# Reshaping a minibinder against a Henriciella DUF3617 family protein

Our target was a DUF3617 family protein from Henriciella.

Target sequence: MIARPALAASLLMLTGLASPATAQSSVPLPPNLAGLWSFEADLEAICKFNGHARLMPTSDPARFDCELTAEQDCPAADVHYIVQQSCSVDIVDGVATVRSTIETFLVGEPTNGYLPDNFQLVIHDESHLEGVLLGSGAYPAEWRRAEGAIS

Starting binder: SSRLDRAAADREFRRLMRELEDSADDPAKALRLFVKILRFLQKNGFRGEDYREAMELFYRIVVEDRAA

This is the structural model for those sequences.
Amino acid sequence: MIARPALAASLLMLTGLASPATAQSSVPLPPNLAGLWSFEADLEAICKFNGHARLMPTSDPARFDCELTAEQDCPAADVHYIVQQSCSVDIVDGVATVRSTIETFLVGEPTNGYLPDNFQLVIHDESHLEGVLLGSGAYPAEWRRAEGAIS
Amino acid sequence: SSRLDRAAADREFRRLMRELEDSADDPAKALRLFVKILRFLQKNGFRGEDYREAMELFYRIVVEDRAA
């Protein structure tokens, strides 16, 4: 017989005068990053790099599932990729870390030379992230809410 | 004074790198400094070894520590 399933890990709370497993109101919530984002990175004159991401909330307010599509166009090297990726976003100490896994090359020959598009981004506010794209090198990057995003 | 003064640019680069190294306990500050360094190197015509040095320092103090 289980009256409070959310308290299974709360055996400690039931042995004393511990409160129910309701959320603590004094703990600040992380920024809400859910929704649609556009991003770009400064690969100088070598390549143009931009794309879009959709962040979806999880049961952990500091963690988001995500999907991104990135375009990399490097005319001087005759390279053009459009790559769909799955990702996760973790917020720790005001920094959003994006960890990606390649899913599909929509444009360009699949290659092990294309590294997943990972980011580390300072959270300026819920509409603006700034930091770096991490791969074989590090490049300045920005994330902003996608044009026309309502929420 | 010109932004292309090489001696002044070298001095400023080394100052920013020291600030980055001293920011190992503040990941957001380290990341902002790293972005500033990357843009500084671009605008002042630095390349190669300086870029690699900055990236290696950043990876050591932010990425390595955060992986633990």

Every structure and every shift in binding described here came from computation, and none from an experiment.

## Round 1: L38->I + R39->Y + R47->F

We began with L38->I + R39->Y + R47->F, which came out behind the starting design in the prediction. On the binder's second helix, L38 had rested against target A138, Y139 and P140, while R39 formed salt bridges with target E130 and E142. R47, in a loop, had no lasting contact.

The variant could not be placed reliably on the target. Tyrosine cannot replace arginine's positive charge, and isoleucine branches closer to the backbone than leucine, so either change might have hurt. We stayed with the starting design.

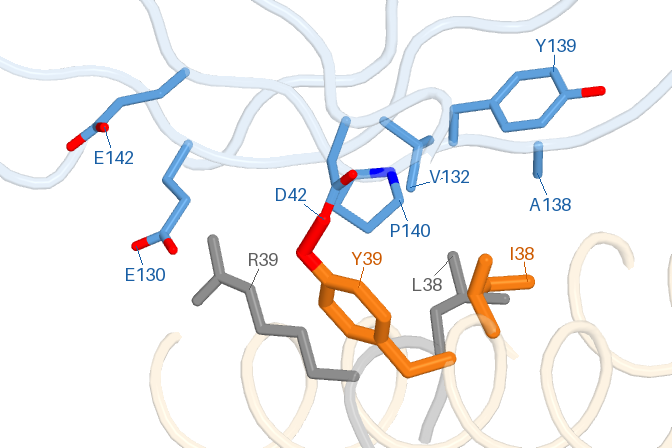
R39->Y and L38->I are shown near target E130, A138, Y139, P140 and E142, with old side chains gray, new ones orange and target residues blue. Each close-up shows one of several predicted models, with close polar atoms joined by dashes; the text counts only contacts that most of the models share.

## Round 2: P27->R + L33->I + D65->P

With P27->R + L33->I + D65->P, the prediction put the binder far ahead. Binder P27, on helix 2, had only grazed target V95. Arginine reached further, lightly touching target V92, V95, T97 and Q120. Binder positions 33 and 65 made no regular contact before or after, though binder Q42 now settled against target P140.

Arginine's reach may have helped, but such light contacts hardly explain so large a gain, and the other mutations could have acted through the binder's fold. All three went forward as the current lead.

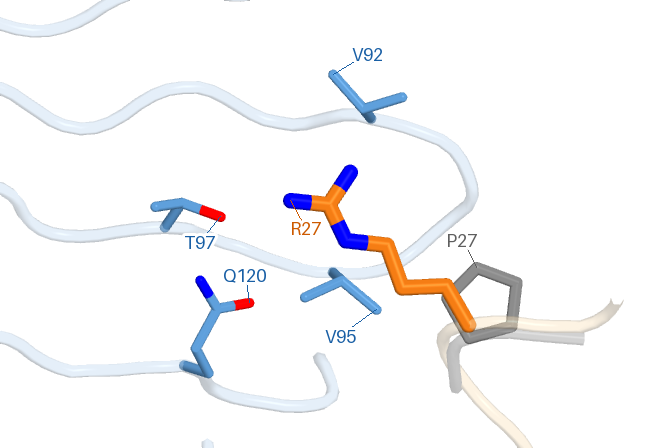
P27->R is shown beside target V92, V95, T97 and Q120.

## Round 3: L31->K + F34->L + Y51->L

Next came L31->K + F34->L + Y51->L, and it fell far behind in the prediction. Binder L31 had nestled among target V95, Q120, L121, V122 and V132, with binder F34 against target V132 and A138. Y51, on the binder's third helix, just brushed target E44.

No dependable complex emerged. Plausibly, lysine put a charge into a largely greasy patch while leucine left some of the phenylalanine's space unfilled. The current lead stood.

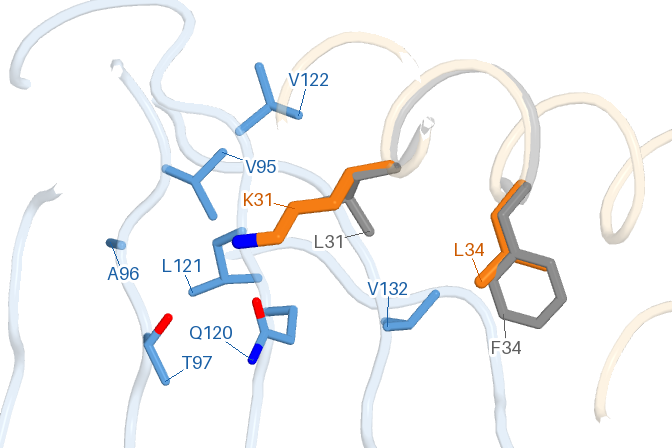
L31->K and F34->L are laid onto the earlier design's pose, near target V95, Q120, L121, V122 and V132.

## Round 4: R27->N + Y59->M

The pair R27->N + Y59->M finished a long way behind in the prediction and was dropped. At binder position 27, the shorter asparagine kept only a faint touch on target V95. On helix 3, Y59 had leaned on target L134, whereas methionine found no stable partner. Both ends of the change loosened the contact, so we could not say which mattered more.

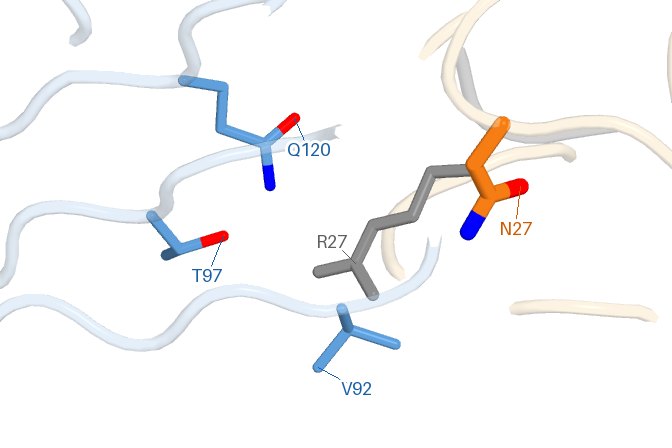
R27->N is shown with target V92, T97 and Q120.

## Round 5: A28->F + V62->M

For A28->F + V62->M, the predicted result was far behind the current lead. Binder A28, on helix 2, had skimmed target D93, V95 and V122, and binder V62, on helix 3, had skimmed target Q120. With larger side chains at both sites, the docking became uncertain. A light contact need not mean spare room, and crowding was a reasonable suspicion. Neither mutation was kept.

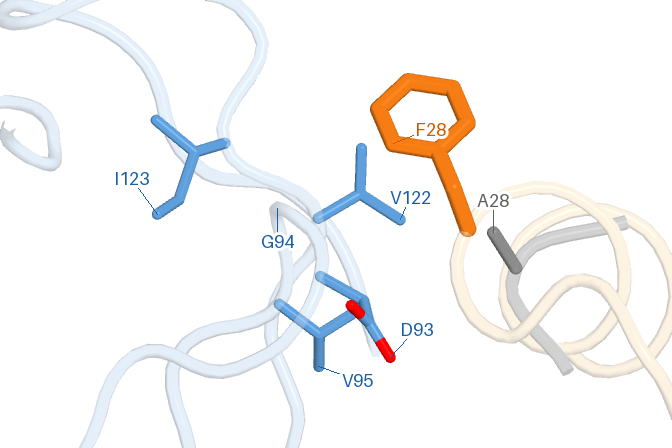
A28->F is shown among target D93, G94, V95, V122 and I123.

## Round 6: M55->K + V63->T

Two helix 3 mutations, M55->K + V63->T, came out behind in the prediction. Binder M55 had covered target G137 and A138, but lysine held on to A138 alone. At binder position 63, threonine lost valine's slight contact with target L134. Both mutations brought polar groups toward a nonpolar surface, which may explain the setback. We kept the current lead.

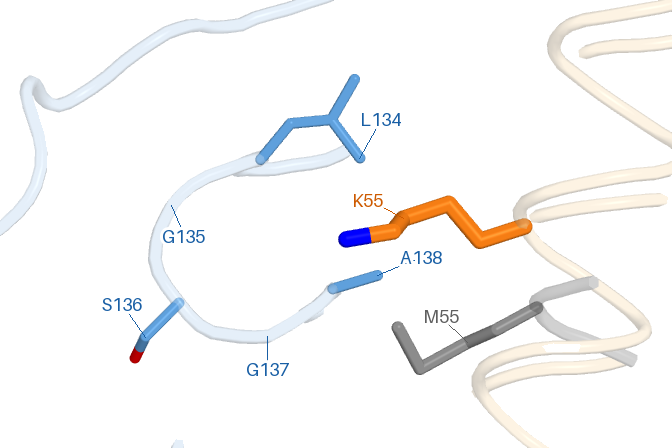
M55->K is shown alongside the target stretch from L134 to A138.

## Round 7: L31->M + V35->Y

The prediction left L31->M + V35->Y trailing far behind. Binder L31 had occupied the patch around target V122, and binder V35, a helical turn away, lay against target G131. The variant had no trustworthy placement and was set aside.

Glycine has no side chain, so a helix can approach it closely, and a tyrosine there might have wedged the surfaces apart. The longer methionine may also have fitted poorly.

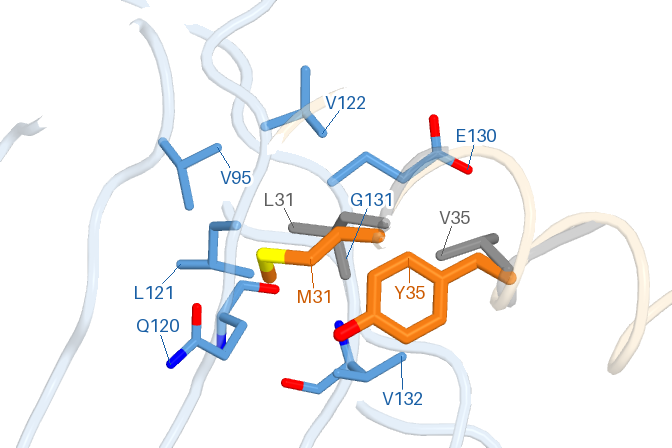
L31->M and V35->Y are overlaid on the earlier design's pose, near target Q120, V122, G131 and V132.

## Round 8: R32->T + Y51->R

R32->T + Y51->R came out about level in the prediction. On helix 2, binder R32 had pressed against target V122, which threonine scarcely reached. At binder position 51, arginine turned a glancing contact with target E44 into a salt bridge and hydrogen bonded to the backbone of target A138. Binder Q42, meanwhile, lost target P140.

The gains and losses may have cancelled. The current lead did not change.

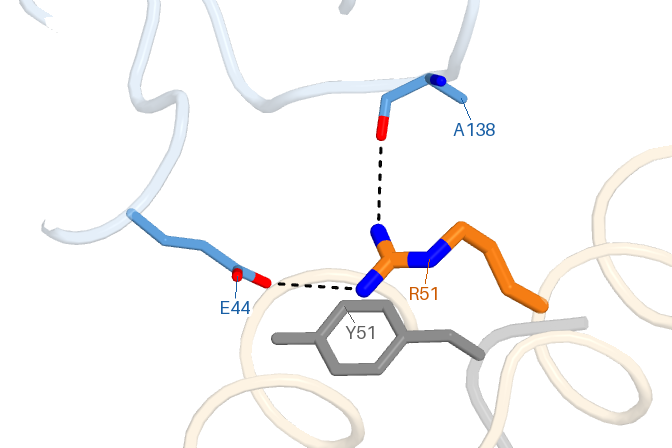
Y51->R is shown with target E44 and A138.

## Round 9: R32->L + Q42->M

When we tried R32->L + Q42->M, it came out ahead in the prediction. Binder L32 kept the contact with target V122 and added target H124 and E130. Further along helix 2, M42 retained target P140 and extended to target D42. Binder A28 also closed onto target V122 and binder L31 onto target G131, although binder M55 let go of target G137.

Even polar residues offer carbon surfaces to lie against, and these nonpolar side chains seemed to cover them better. The pair became the current lead, with the credit undivided.

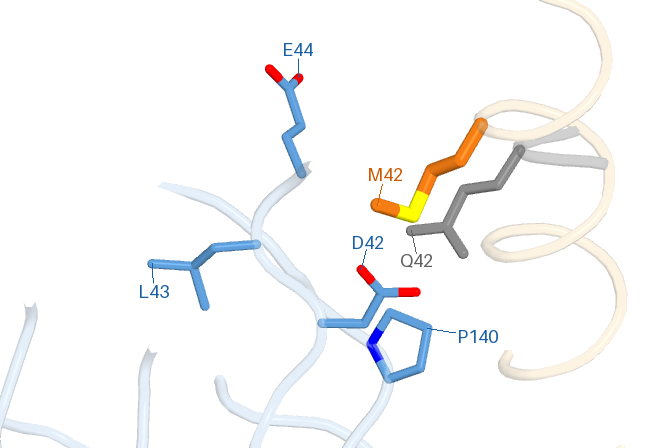
Q42->M is shown near target D42, L43, E44 and P140.

## Round 10: M42->R + R66->K

The prediction had M42->R + R66->K roughly even with the current lead. Arginine at binder position 42 formed a salt bridge with target D42 and hydrogen bonds to the backbone of target D42 and L43, but gave up target P140. Binder loop position 66 stayed out of regular contact.

Polar bonds must compensate for the water they displace, and here they apparently only matched methionine's packing. Neither mutation went forward.

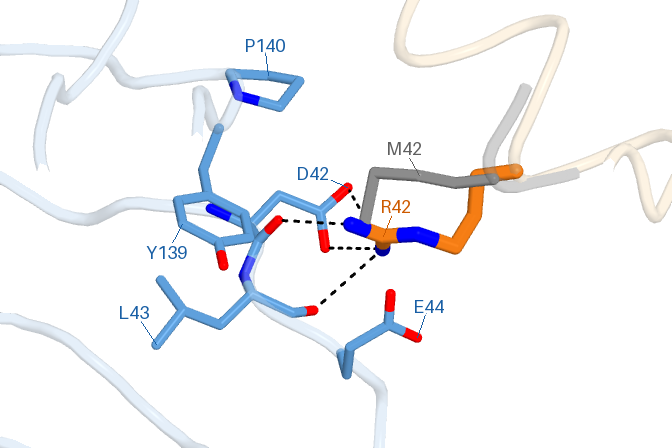
M42->R is shown with target D42, L43, E44, Y139 and P140.

## Round 11: R27->M + A28->L

R27->M + A28->L landed far behind in the prediction. In the current lead, binder R27 hydrogen bonded to target Q120, while methionine merely lay against it. Binder L28 reached beyond target V122 to G94 and V95, and binder M55 regained target G137.

However, binder L31 lost target G131, and binder L32 lost target H124 and E130. The bulkier residue at 28 may have nudged the helix out of its seat, on top of the lost hydrogen bond. We discarded the pair.

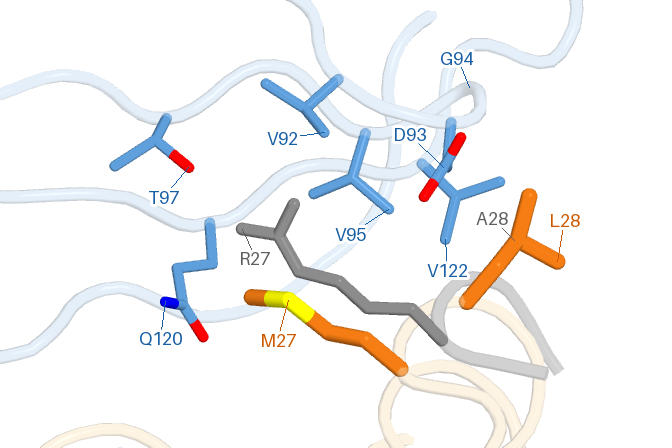
A28->L and R27->M are shown near target G94, V95, Q120 and V122.

## Round 12: L31->F + Y59->R

Then came L31->F + Y59->R, far behind in the prediction. Binder L31 had been closely surrounded by target residues including Q120, V122, G131 and V132, and binder Y59 lightly touched target L134. The modelling found no convincing arrangement for the variant.

Phenylalanine was perhaps too large for that site, as lysine and methionine may have been too long, though each had arrived with other mutations. The current lead remained.

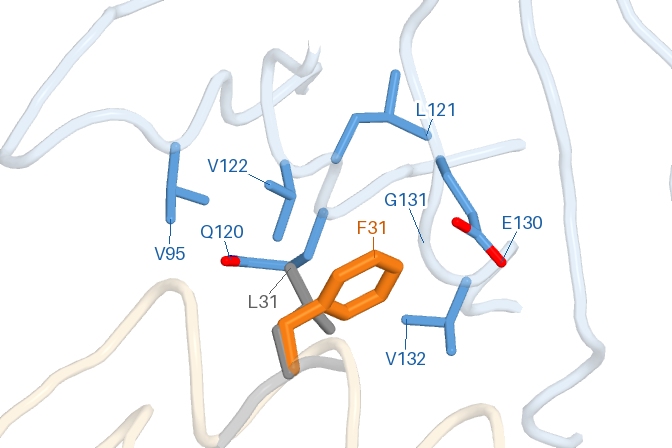
L31->F is superimposed on the earlier design's pose, among target V95, Q120, V122, G131 and V132.

## Round 13: L32->W + M55->L + V62->H

The prediction placed L32->W + M55->L + V62->H far behind. Tryptophan at binder position 32 kept target H124 and E130 but lost V122. Binder L55 only grazed target A138, and binder H62 touched target Q120 as lightly as valine had.

Elsewhere, binder A28 lost target V122, binder L31 lost target G131, and binder R39 lost its salt bridge to target E142. Losses along helix 2 suggested that the large ring had displaced it. None of these mutations survived.

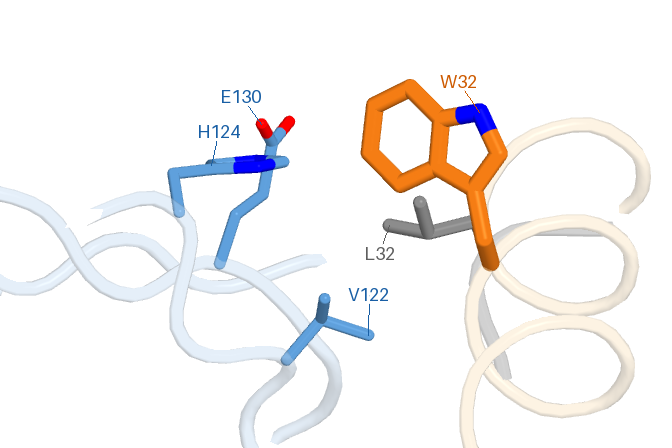
L32->W is shown beside target V122, H124 and E130.

## Round 14: L31->V + L41->M

With L31->V + L41->M, the binder moved ahead in the prediction. Valine at binder position 31 kept target Q120 and V122 while giving up V95, L121, G131 and V132. Binder position 41, also on helix 2, had no persistent target contact with either side chain.

The contacts alone did not explain the gain. A smaller residue might have relieved crowding, which would fit the other variants at 31, but M41 could also have helped within the binder. Both joined the current lead.

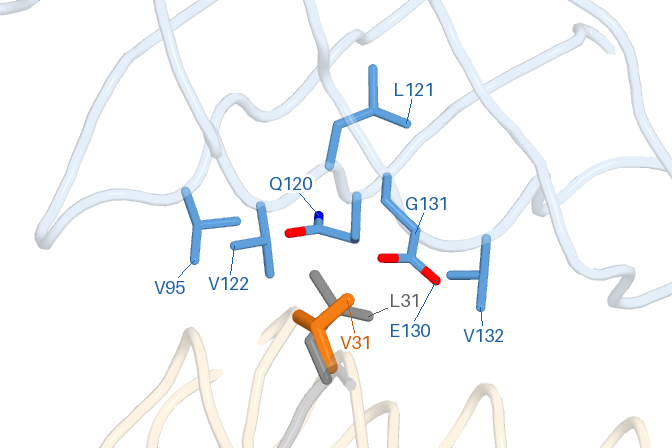
L31->V is shown near target V95, Q120, L121, V122, G131 and V132.

## Round 15: L32->A + R47->W

L32->A + R47->W dropped behind in the prediction. Binder L32 had spanned target V122 and E130, whereas alanine hardly reached V122. Binder loop residue R47 by now formed a salt bridge with target E44, and tryptophan could only rest against that glutamate. Either the lost packing or the lost charge pair could have been responsible. The current lead held.

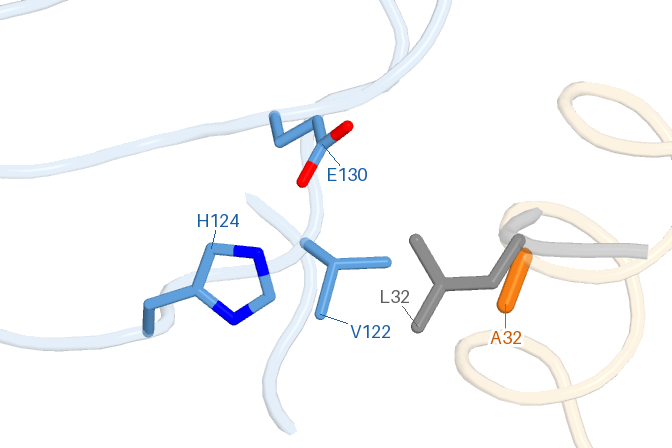
L32->A is shown with target V122, H124 and E130.

## Round 16: V63->I + A68->Q

V63->I + A68->Q made little difference in the prediction. Binder V63 had brushed target Q120 and L134, while isoleucine sat more firmly on Q120 alone. Position 68, at the binder's tail, made no sustained contact either way. This looked like an even exchange at the edge of the interface, and it was not adopted.

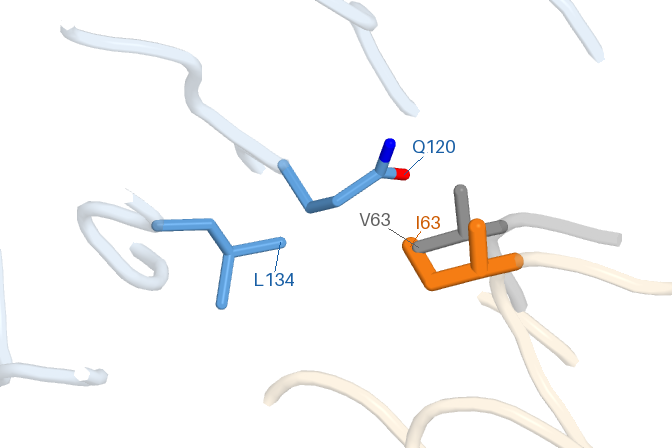
V63->I is shown beside target Q120 and L134.

## The resulting design

The best design was the one from round 14, carrying P27->R + L31->V + R32->L + L33->I + L41->M + Q42->M + D65->P. It came out far ahead of the starting binder in the prediction, with a confidently modelled interface.

Final binder: SSRLDRAAADREFRRLMRELEDSADDRAKAVLIFVKILRFMMKNGFRGEDYREAMELFYRIVVEPRAA

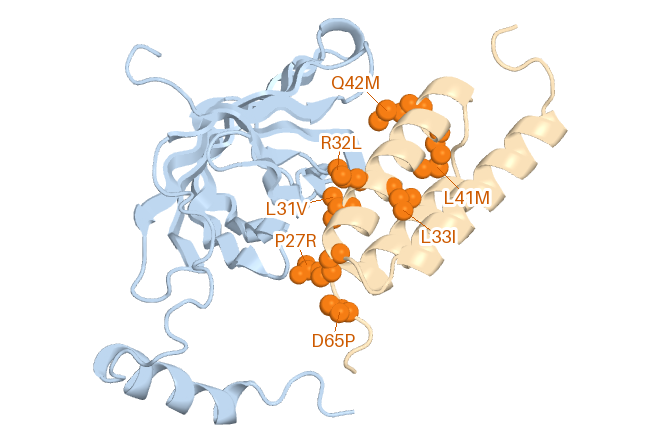
The whole final complex is shown with the target pale blue, the binder pale orange and side chains that differ from the start as orange spheres.

## What this target wants

So what did the predictions favor? Chiefly, they favored a helix lying close against the target's strands, with modestly sized nonpolar side chains. Binder A28, V31 and L32 gathered around target V122, and binder V35 sat over target G131. Binder F34 and L38 covered target V132 and A138, while L38, R39 and M42 met target P140. From helix 3, binder M55, F58 and V62 added packing across target Q120, V132, L134 and A138.

At the edges, the predictions favored keeping arginine at binder position 27, near target V95 and Q120, and at 47, paired with target E44. Binder Y51 hydrogen bonded to the backbone of target A138. New salt bridges from binder positions 42 and 51 brought no clear predicted gain.

Because mutations always came in groups, the cautions remain inferences. The predictions argued against bulky residues at binder positions 28 and 35, anything long, aromatic or charged at 31, and replacing M55 or Y59. At 32 they leaned toward leucine over tiny alanine or large tryptophan. Overall, they favored side chains that covered the target's surface while letting the binder's second helix stay close.